# Fitting a minibinder to a bacterial Pleckstrin homology domain

This site asks a binder to cover hydrophobic side chains while accommodating the basic and polar groups beside them. The target is a Pleckstrin homology domain-containing protein from Bacillota, and the binder is a helical miniprotein of 94 residues. All structures and binding effects here are computed, and only experiments could confirm them.

Target sequence: MNKYYASTKEEIINKSLNLLTRIHIKHLFTHQGEIQITDKSIILKDWKTIEWNDIKKVDMENDEIVSSKMFATQSRLFFMKSSKPIRLILNNNEVIYLYVNWNFATGLSDNKKIYERIKNN

Starting binder: GPEAKLEALYGKATPKELPTLLEIFTEDIQDLIAKRNFEALERFVRGVAMVAKILARRFKPEIIRFLERALRILEPHRGKAYDAARDIKKEVAN

In silico complex, binder last:
Amino acid sequence: MNKYYASTKEEIINKSLNLLTRIHIKHLFTHQGEIQITDKSIILKDWKTIEWNDIKKVDMENDEIVSSKMFATQSRLFFMKSSKPIRLILNNNEVIYLYVNWNFATGLSDNKKIYERIKNN
Amino acid sequence: GPEAKLEALYGKATPKELPTLLEIFTEDIQDLIAKRNFEALERFVRGVAMVAKILARRFKPEIIRFLERALRILEPHRGKAYDAARDIKKEVAN
Repeated sequence: MNKYYASTKEEIINKSLNLLTRIHIKHLFTHQGEIQITDKSIILKDWKTIEWNDIKKVDMENDEIVSSKMFATQSRLFFMKSSKPIRLILNNNEVIYLYVNWNFATGLSDNKKIYERIKNN
Repeated sequence: GPEAKLEALYGKATPKELPTLLEIFTEDIQDLIAKRNFEALERFVRGVAMVAKILARRFKPEIIRFLERALRILEPHRGKAYDAARDIKKEVAN
């Protein structure tokens, strides 16, 4: 089962910061559940379905809102950096940050694999 | 340094946040054991030990209890992670 954590830029900007939101994606990111990637869409169960035609751009870049330095680097005590986020930029310019199968203790995720799947559609 | 960055982040932990934080640490220790990722387990527990030292200045009884639980979980898999948890528990208790 592929578990996602996702949030819009606006949801993260409006979130109150505390220790837990600074160290763990499940506390910073508003939505989580099962992810399914189909021929037509990305299904984020319990939240939304994003059709391929709605996506203007996808990348794996840190930005000033979400970066690999925010989470597991500090929570993993600077021993390993967390994976970079997947950024989905929609046609309406909404930004969605996505992590798939992210692990707090290691900072690793399946984001590279999922990004390549998304990019190749 | 590294200790200053950890103090800046974890030194601000509140009593309300502490139980959730310790459960996060416990769950990930258990997960790394279940996956038999003992290299990552050692690195993680060494990091947790550094954080435990910071937290123990304000939450000594809670941290001792957490370390006792962590040692029970780690005992069947004795190694560098177990030793790190044991050593920091001894330091915190003094």

Each mutant is built on the baseline, the best design so far, and compared with it. Swapped residues always belong to the binder, and the residues they contact to the target.

## Pro2Ser, Ile24Leu

Serine goes in place of Pro2, which rests against target Phe78, and leucine in place of Ile24, which meets His24 and Phe104. The mutant is inferior by the score. It cannot be placed reliably on the target, so contacts offer no explanation.

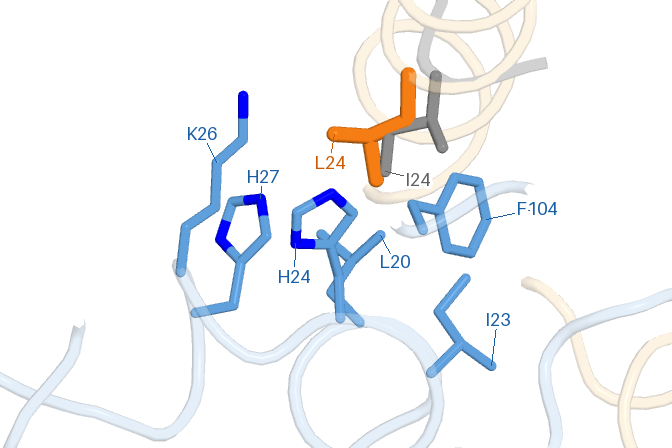
Leucine (orange) in place of Ile24 (gray), with target residues including His24 and Phe104 in blue. Only one of the repeated predictions is pictured each time, with dashes for its possible hydrogen bonds; a bond that most other predictions lack is treated as absent in the text.

## Tyr10Phe, Asp28Ala

Phenylalanine stands in place of Tyr10, which contacts target Leu19, Ile23 and Ser75. Alanine stands in place of Asp28, which touches Phe104 and Ala105 and hydrogen-bonds to the latter's backbone. The pair is expected to enhance affinity and becomes the baseline.

Phe10 keeps Leu19 and Ile23, Ala28 keeps Phe104, and binder Phe44 gains Phe78. Removing a carboxylate from a hydrophobic surface may outweigh the lost hydrogen bond, although neither swap is tested alone.

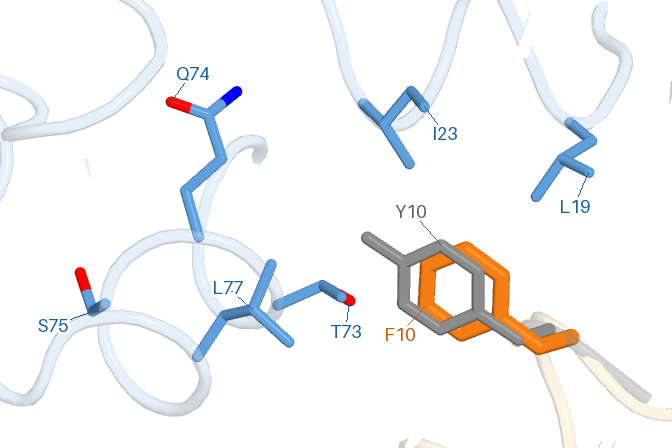
Phenylalanine in place of Tyr10, with target Leu19, Ile23 and Ser75.

## Glu27Asp, Leu32Phe

This mutant has aspartate in place of Glu27, which grazes target Lys26, and phenylalanine in place of Leu32, which covers Ala105. Affinity is expected to fall. Phe32 adds Thr106, but Asp27 has no lasting partner, perhaps because the shorter acid cannot reach the lysine.

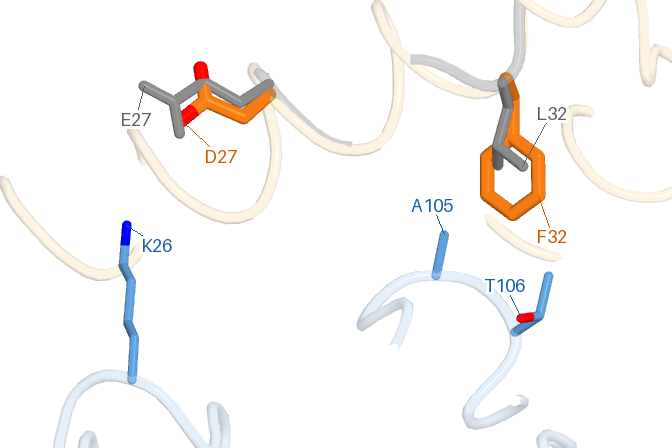
Phenylalanine in place of Leu32 and aspartate in place of Glu27, with target Lys26, Ala105 and Thr106.

## Glu17Thr, Ile24Thr

Threonine goes in place of both Glu17, which hydrogen-bonds to the backbone of target Leu19, and Ile24, which meets His24 and Phe104. The score puts this below the baseline. Thr24 keeps both partners and binder Leu21 gains Ile23, but Thr17 touches only Leu20. The missing backbone bond is a plausible cost.

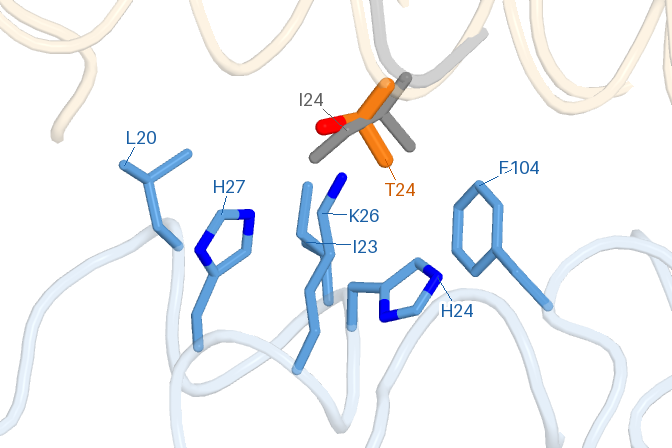
Threonine in place of Ile24, with target His24 and Phe104.

## Leu9Phe, Leu32Tyr, Arg43Lys, Phe44Tyr

Here phenylalanine is in place of Leu9, lysine in place of Arg43, and tyrosine in place of Leu32 and Phe44. Leu9 contacts target Leu19 and Arg22, Leu32 meets Ala105, Arg43 meets Phe79, and Phe44 spans Phe78, Phe104 and Ala105. The swaps are expected to reduce affinity greatly. No dependable binding arrangement emerges, possibly because the added bulk crowds the interface.

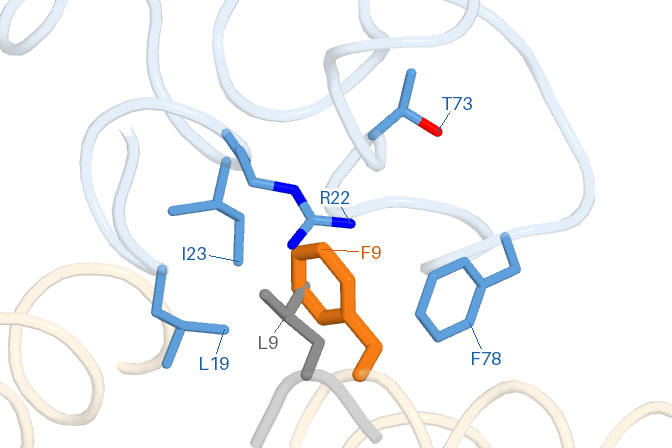
Phenylalanine in place of Leu9, with target Leu19 and Arg22.

## Leu9Met, Phe25Ile, Phe44Trp, Met50Ile

Methionine goes in place of Leu9, beside target Leu19 and Arg22, and tryptophan in place of Phe44, against Phe78, Phe104 and Ala105. Isoleucine goes in place of Phe25, which touches Phe104, and Met50, which has no regular partner. By the score, the result is inferior.

Trp44 preserves the old contacts and Ile50 brushes Leu77, but Met9 loses Arg22 and Ile25 loses Phe104. Those gaps may account for the decline.

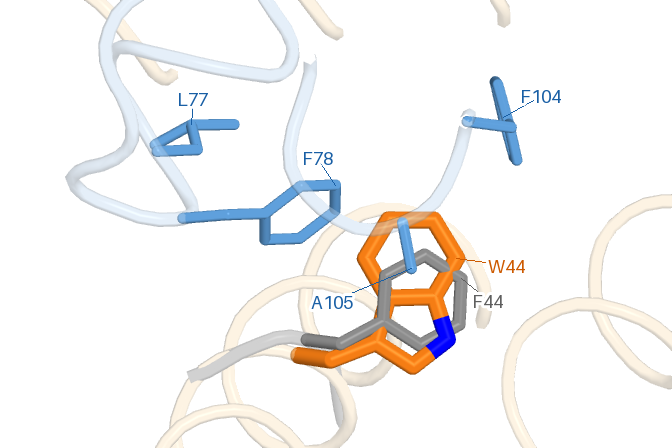
Tryptophan in place of Phe44, with target Phe78, Phe104 and Ala105.

## Lys5Gln, Phe10Gln, Ile24Asn, Phe44Leu

Glutamine stands in place of Lys5, which lacks a steady partner, and Phe10, which covers target Leu19 and Ile23. Asparagine in place of Ile24 and leucine in place of Phe44 alter neighbours of Phe104. A large reduction in affinity is predicted. The binder's placement becomes uncertain, and polar amides probably substitute poorly for hydrophobic contacts.

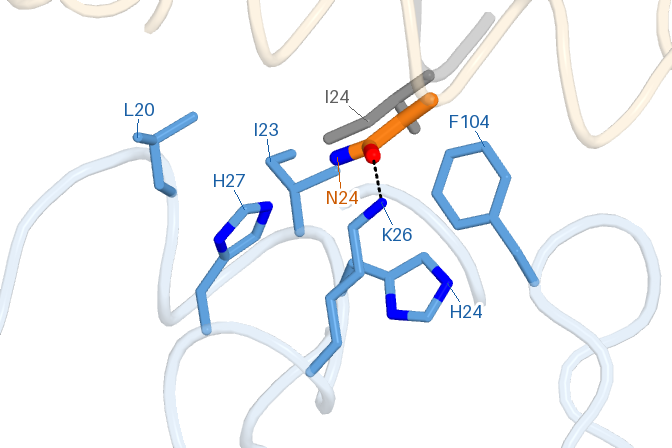
Asparagine in place of Ile24, with target His24 and Phe104.

## Leu21Phe, Asp31Ser, Arg43Lys, Gly47Trp

Phenylalanine goes in place of Leu21, which skims target Leu19, Leu20 and Ile23, and serine in place of Asp31, which hydrogen-bonds to Asn103. Lysine goes in place of Arg43, against Phe79, and tryptophan in place of Gly47, which grazes Leu77. This mutant is far inferior by the score.

Phe21 engages its neighbours more fully, Lys43 meets Phe78 and Trp47 reaches Thr73. However, Ser31 only brushes Asn103, binder Glu17 loses its backbone bond, and Phe44 leaves Phe78. The new packing apparently cannot repay these losses.

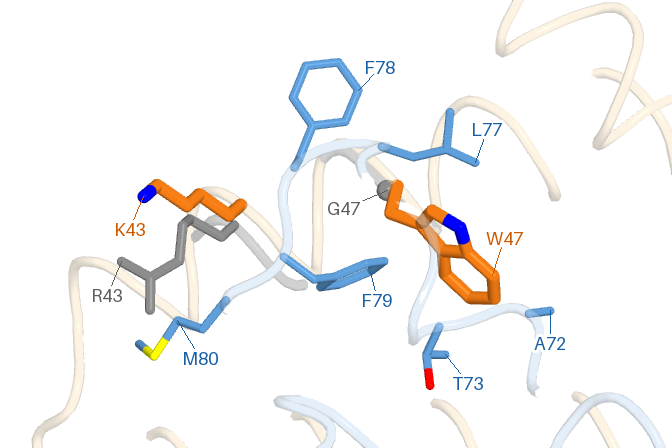
Lysine in place of Arg43 and tryptophan in place of Gly47, with target Thr73, Leu77, Phe78 and Phe79.

## Leu21Trp, Arg43Trp

Tryptophan is put in place of Leu21, lightly touching target Leu19, Leu20 and Ile23, and of Arg43, lying against Phe79. Expected affinity drops sharply. The modelled complex is unreliable, so crowding by the large rings is only a guess.

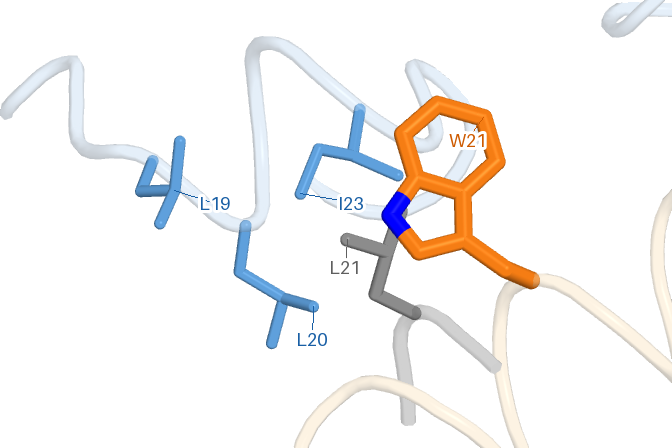
Tryptophan in place of Leu21, with target Leu19, Leu20 and Ile23.

## Phe10Asn, Phe44Tyr

Asparagine in place of Phe10 changes the contact with target Leu19 and Ile23, and tyrosine in place of Phe44 changes that with Phe78, Phe104 and Ala105. The pair scores far below the baseline. No trustworthy placement results. Both swaps bring polar groups to hydrophobic surfaces, where burial may be costly.

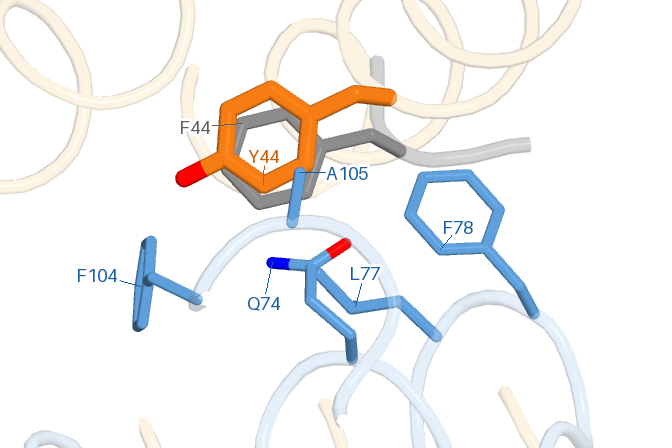
Tyrosine in place of Phe44, with target Phe78, Phe104 and Ala105.

## Ile24Trp, Leu32Trp

This mutant carries tryptophan in place of Ile24, next to target His24 and Phe104, and of Leu32, next to Ala105. It is expected to reduce affinity severely. The binder finds no convincing position, suggesting that at least one indole fits badly.

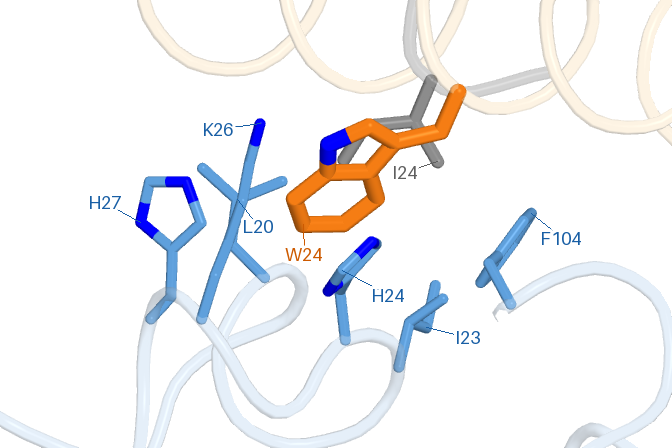
Tryptophan in place of Ile24, with target His24 and Phe104.

## Leu9Ile, Lys35Leu

Isoleucine goes in place of Leu9, which leans on target Leu19 and Arg22, and leucine in place of Lys35, which skims Asn103. The score judges the mutant inferior. Ile9 only grazes Leu19, Arg22 and Thr73, Leu35 stays marginal, and binder Asp31 loses its bond to Asn103. Either looser packing or that lost bond could be responsible.

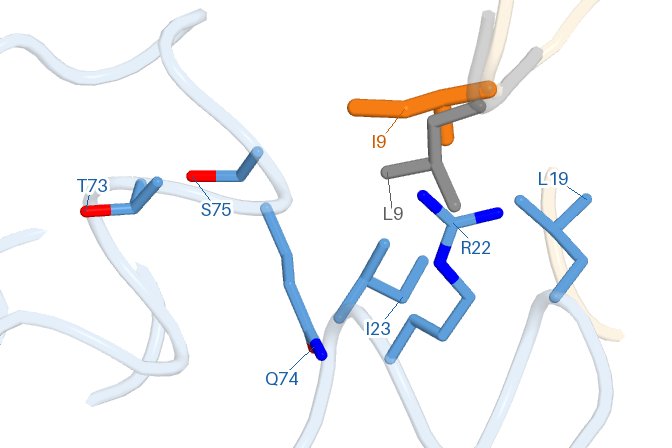
Isoleucine in place of Leu9, with target Leu19, Arg22 and Thr73.

## Lys5Tyr, Leu21Phe

Tyrosine stands in place of Lys5, which has no lasting contact, and phenylalanine in place of Leu21, which brushes target Leu19, Leu20 and Ile23. Reduced affinity is expected. Yet Tyr5 reaches Arg76, Phe21 settles against its neighbours, and binder Ile24 gains Lys26, so the contacts do not explain the result.

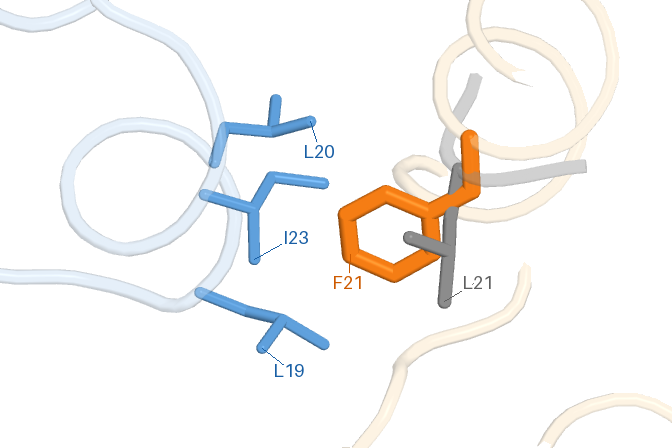
Phenylalanine in place of Leu21, with target Leu19, Leu20 and Ile23.

## Phe10Tyr, Thr20Ser, Ile24Tyr, Val51Gly

Tyrosine goes in place of Phe10, against target Leu19 and Ile23, and of Ile24, against His24 and Phe104. Serine goes in place of Thr20, which touches Leu20, and glycine in place of Val51, which has no regular partner. The mutant is superior by the score and becomes the baseline.

The binder shifts. Tyr24 keeps the old partners, adds Lys26 and hydrogen-bonds to His27, while Tyr10 keeps Leu19 and bonds to Gln74. Ser20 retains Leu20, Gly51 stays unengaged, Leu21 gains Ile23, and Phe44 loses Phe78. The new hydrogen bonds may help, but no swap can be credited separately.

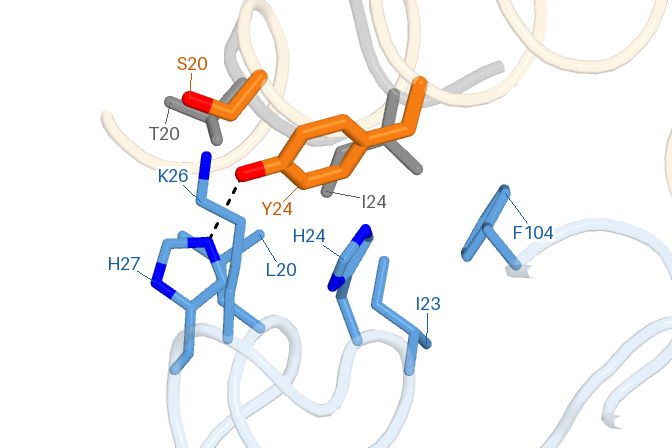
Tyrosine in place of Ile24 and serine in place of Thr20, with target Leu20, Lys26, His27 and Phe104.

## Ser20Glu, Tyr24Leu

Glutamate stands in place of Ser20, which touches target Leu20, and leucine in place of Tyr24, which contacts His24, Lys26 and Phe104 and bonds to His27. These swaps are expected to enhance affinity, and both carry forward.

Glu20 keeps Leu20, forms a salt bridge with Lys26 and takes over the hydrogen bond to His27. Leu24 covers His24 and Phe104, and binder Tyr10 and Phe25 gain Ile23, though Leu9 loses Ile23 and Ala28 loses Ala105. Dividing the polar and hydrophobic tasks between two side chains probably suits this surface.

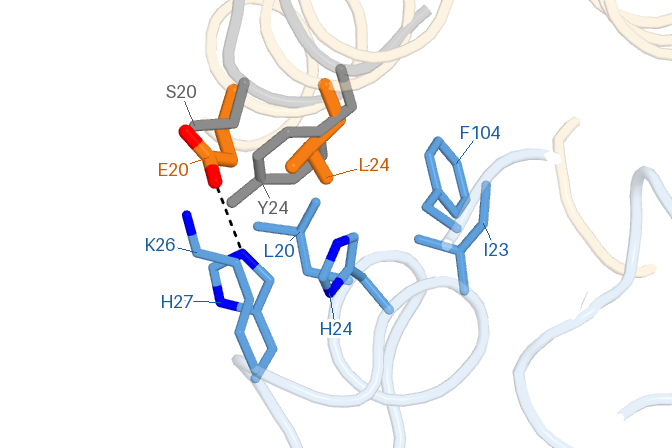
Leucine in place of Tyr24 and glutamate in place of Ser20, with target His24, Lys26, His27 and Phe104.

## Leu6Val, Leu9Glu, Leu21Asp, Arg43Val

Valine goes in place of Leu6, against target Leu77, and of Arg43, which skims Phe78 and Met80. Glutamate goes in place of Leu9, beside Leu19 and Arg22, and aspartate in place of Leu21, beside Ile23. Predicted affinity falls steeply. No reliable complex is found, plausibly because acids now face hydrophobic side chains.

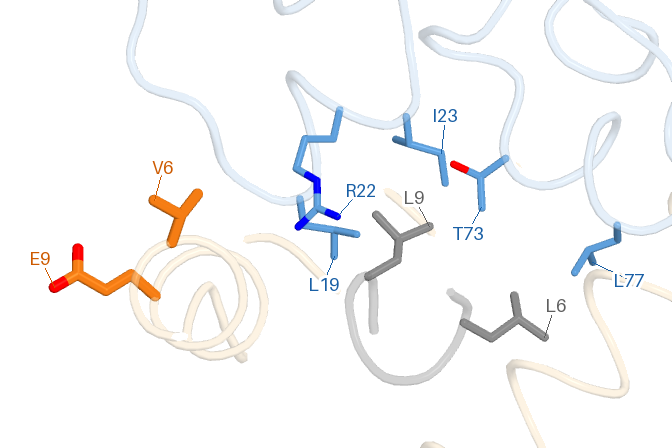
Glutamate in place of Leu9 and valine in place of Leu6, overlaid on the baseline's pose, with target Leu19, Arg22 and Leu77.

## Glu20Thr, Leu24Ile

Threonine is in place of Glu20, partner to target Leu20, Lys26 and His27, and isoleucine in place of Leu24, partner to His24 and Phe104. By the score, this is far inferior. Ile24 keeps both contacts, but Thr20 retains only Leu20 and binder Phe25 loses Ile23. Losing the salt bridge and hydrogen bond is the likeliest cause.

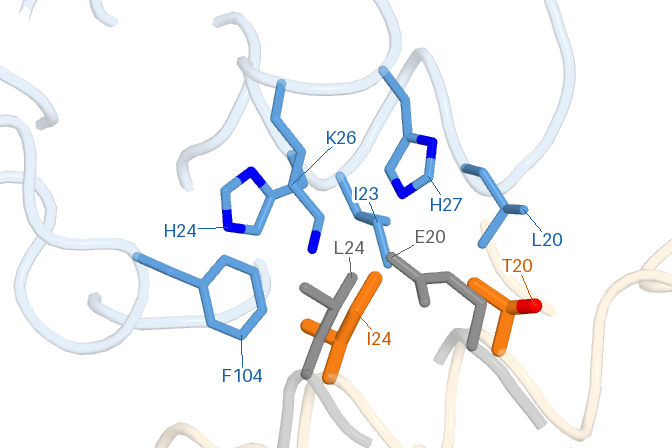
Isoleucine in place of Leu24 and threonine in place of Glu20, with target Leu20, Lys26, His27 and Phe104.

## The resulting design

The best design is the baseline with Glu20 and Leu24. It also carries Ala28 and Gly51, with the original Tyr10 restored. It is far superior to the start by the score, and its interface is predicted with confidence.

Final binder: GPEAKLEALYGKATPKELPELLELFTEAIQDLIAKRNFEALERFVRGVAMGAKILARRFKPEIIRFLERALRILEPHRGKAYDAARDIKKEVAN

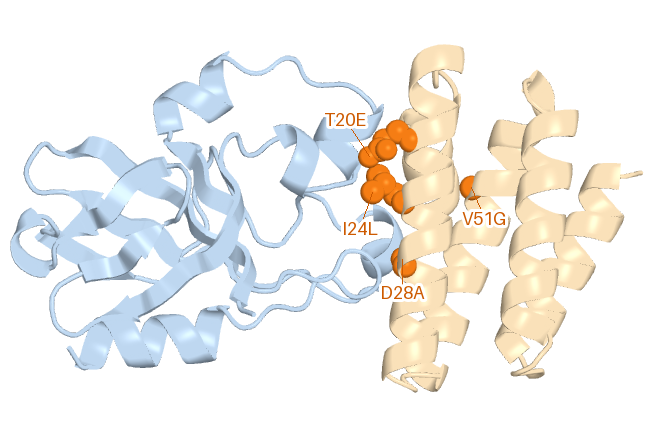
The whole final complex, with the target pale blue, the binder pale orange and side chains that differ from the start as orange spheres.

## What this target wants

The predictions favor a hydrophobic face with well-placed polar groups. Binder Leu9, Tyr10, Leu21 and Phe25 cover target Leu19 and Ile23 between them, and Leu6 meets Leu77. Binder Leu24, Phe25, Ala28, Leu32 and Phe44 surround the Phe104 and Ala105 loop. Position 10 accepts phenylalanine or tyrosine, and position 28 appears to suit a small nonpolar residue.

Acids are favored where they have specific partners: Glu17 at the Leu19 backbone, Glu20 at Lys26 and His27, and Asp31 at Asn103. The predictions disfavor mutants that shorten these acids, put acids or amides on the hydrophobic face, or introduce larger rings at positions 9, 21, 32 or 44. Every mutant containing a new tryptophan scores below its baseline, even when it adds contacts. Because all swaps come in combinations, these preferences for individual positions remain inferences.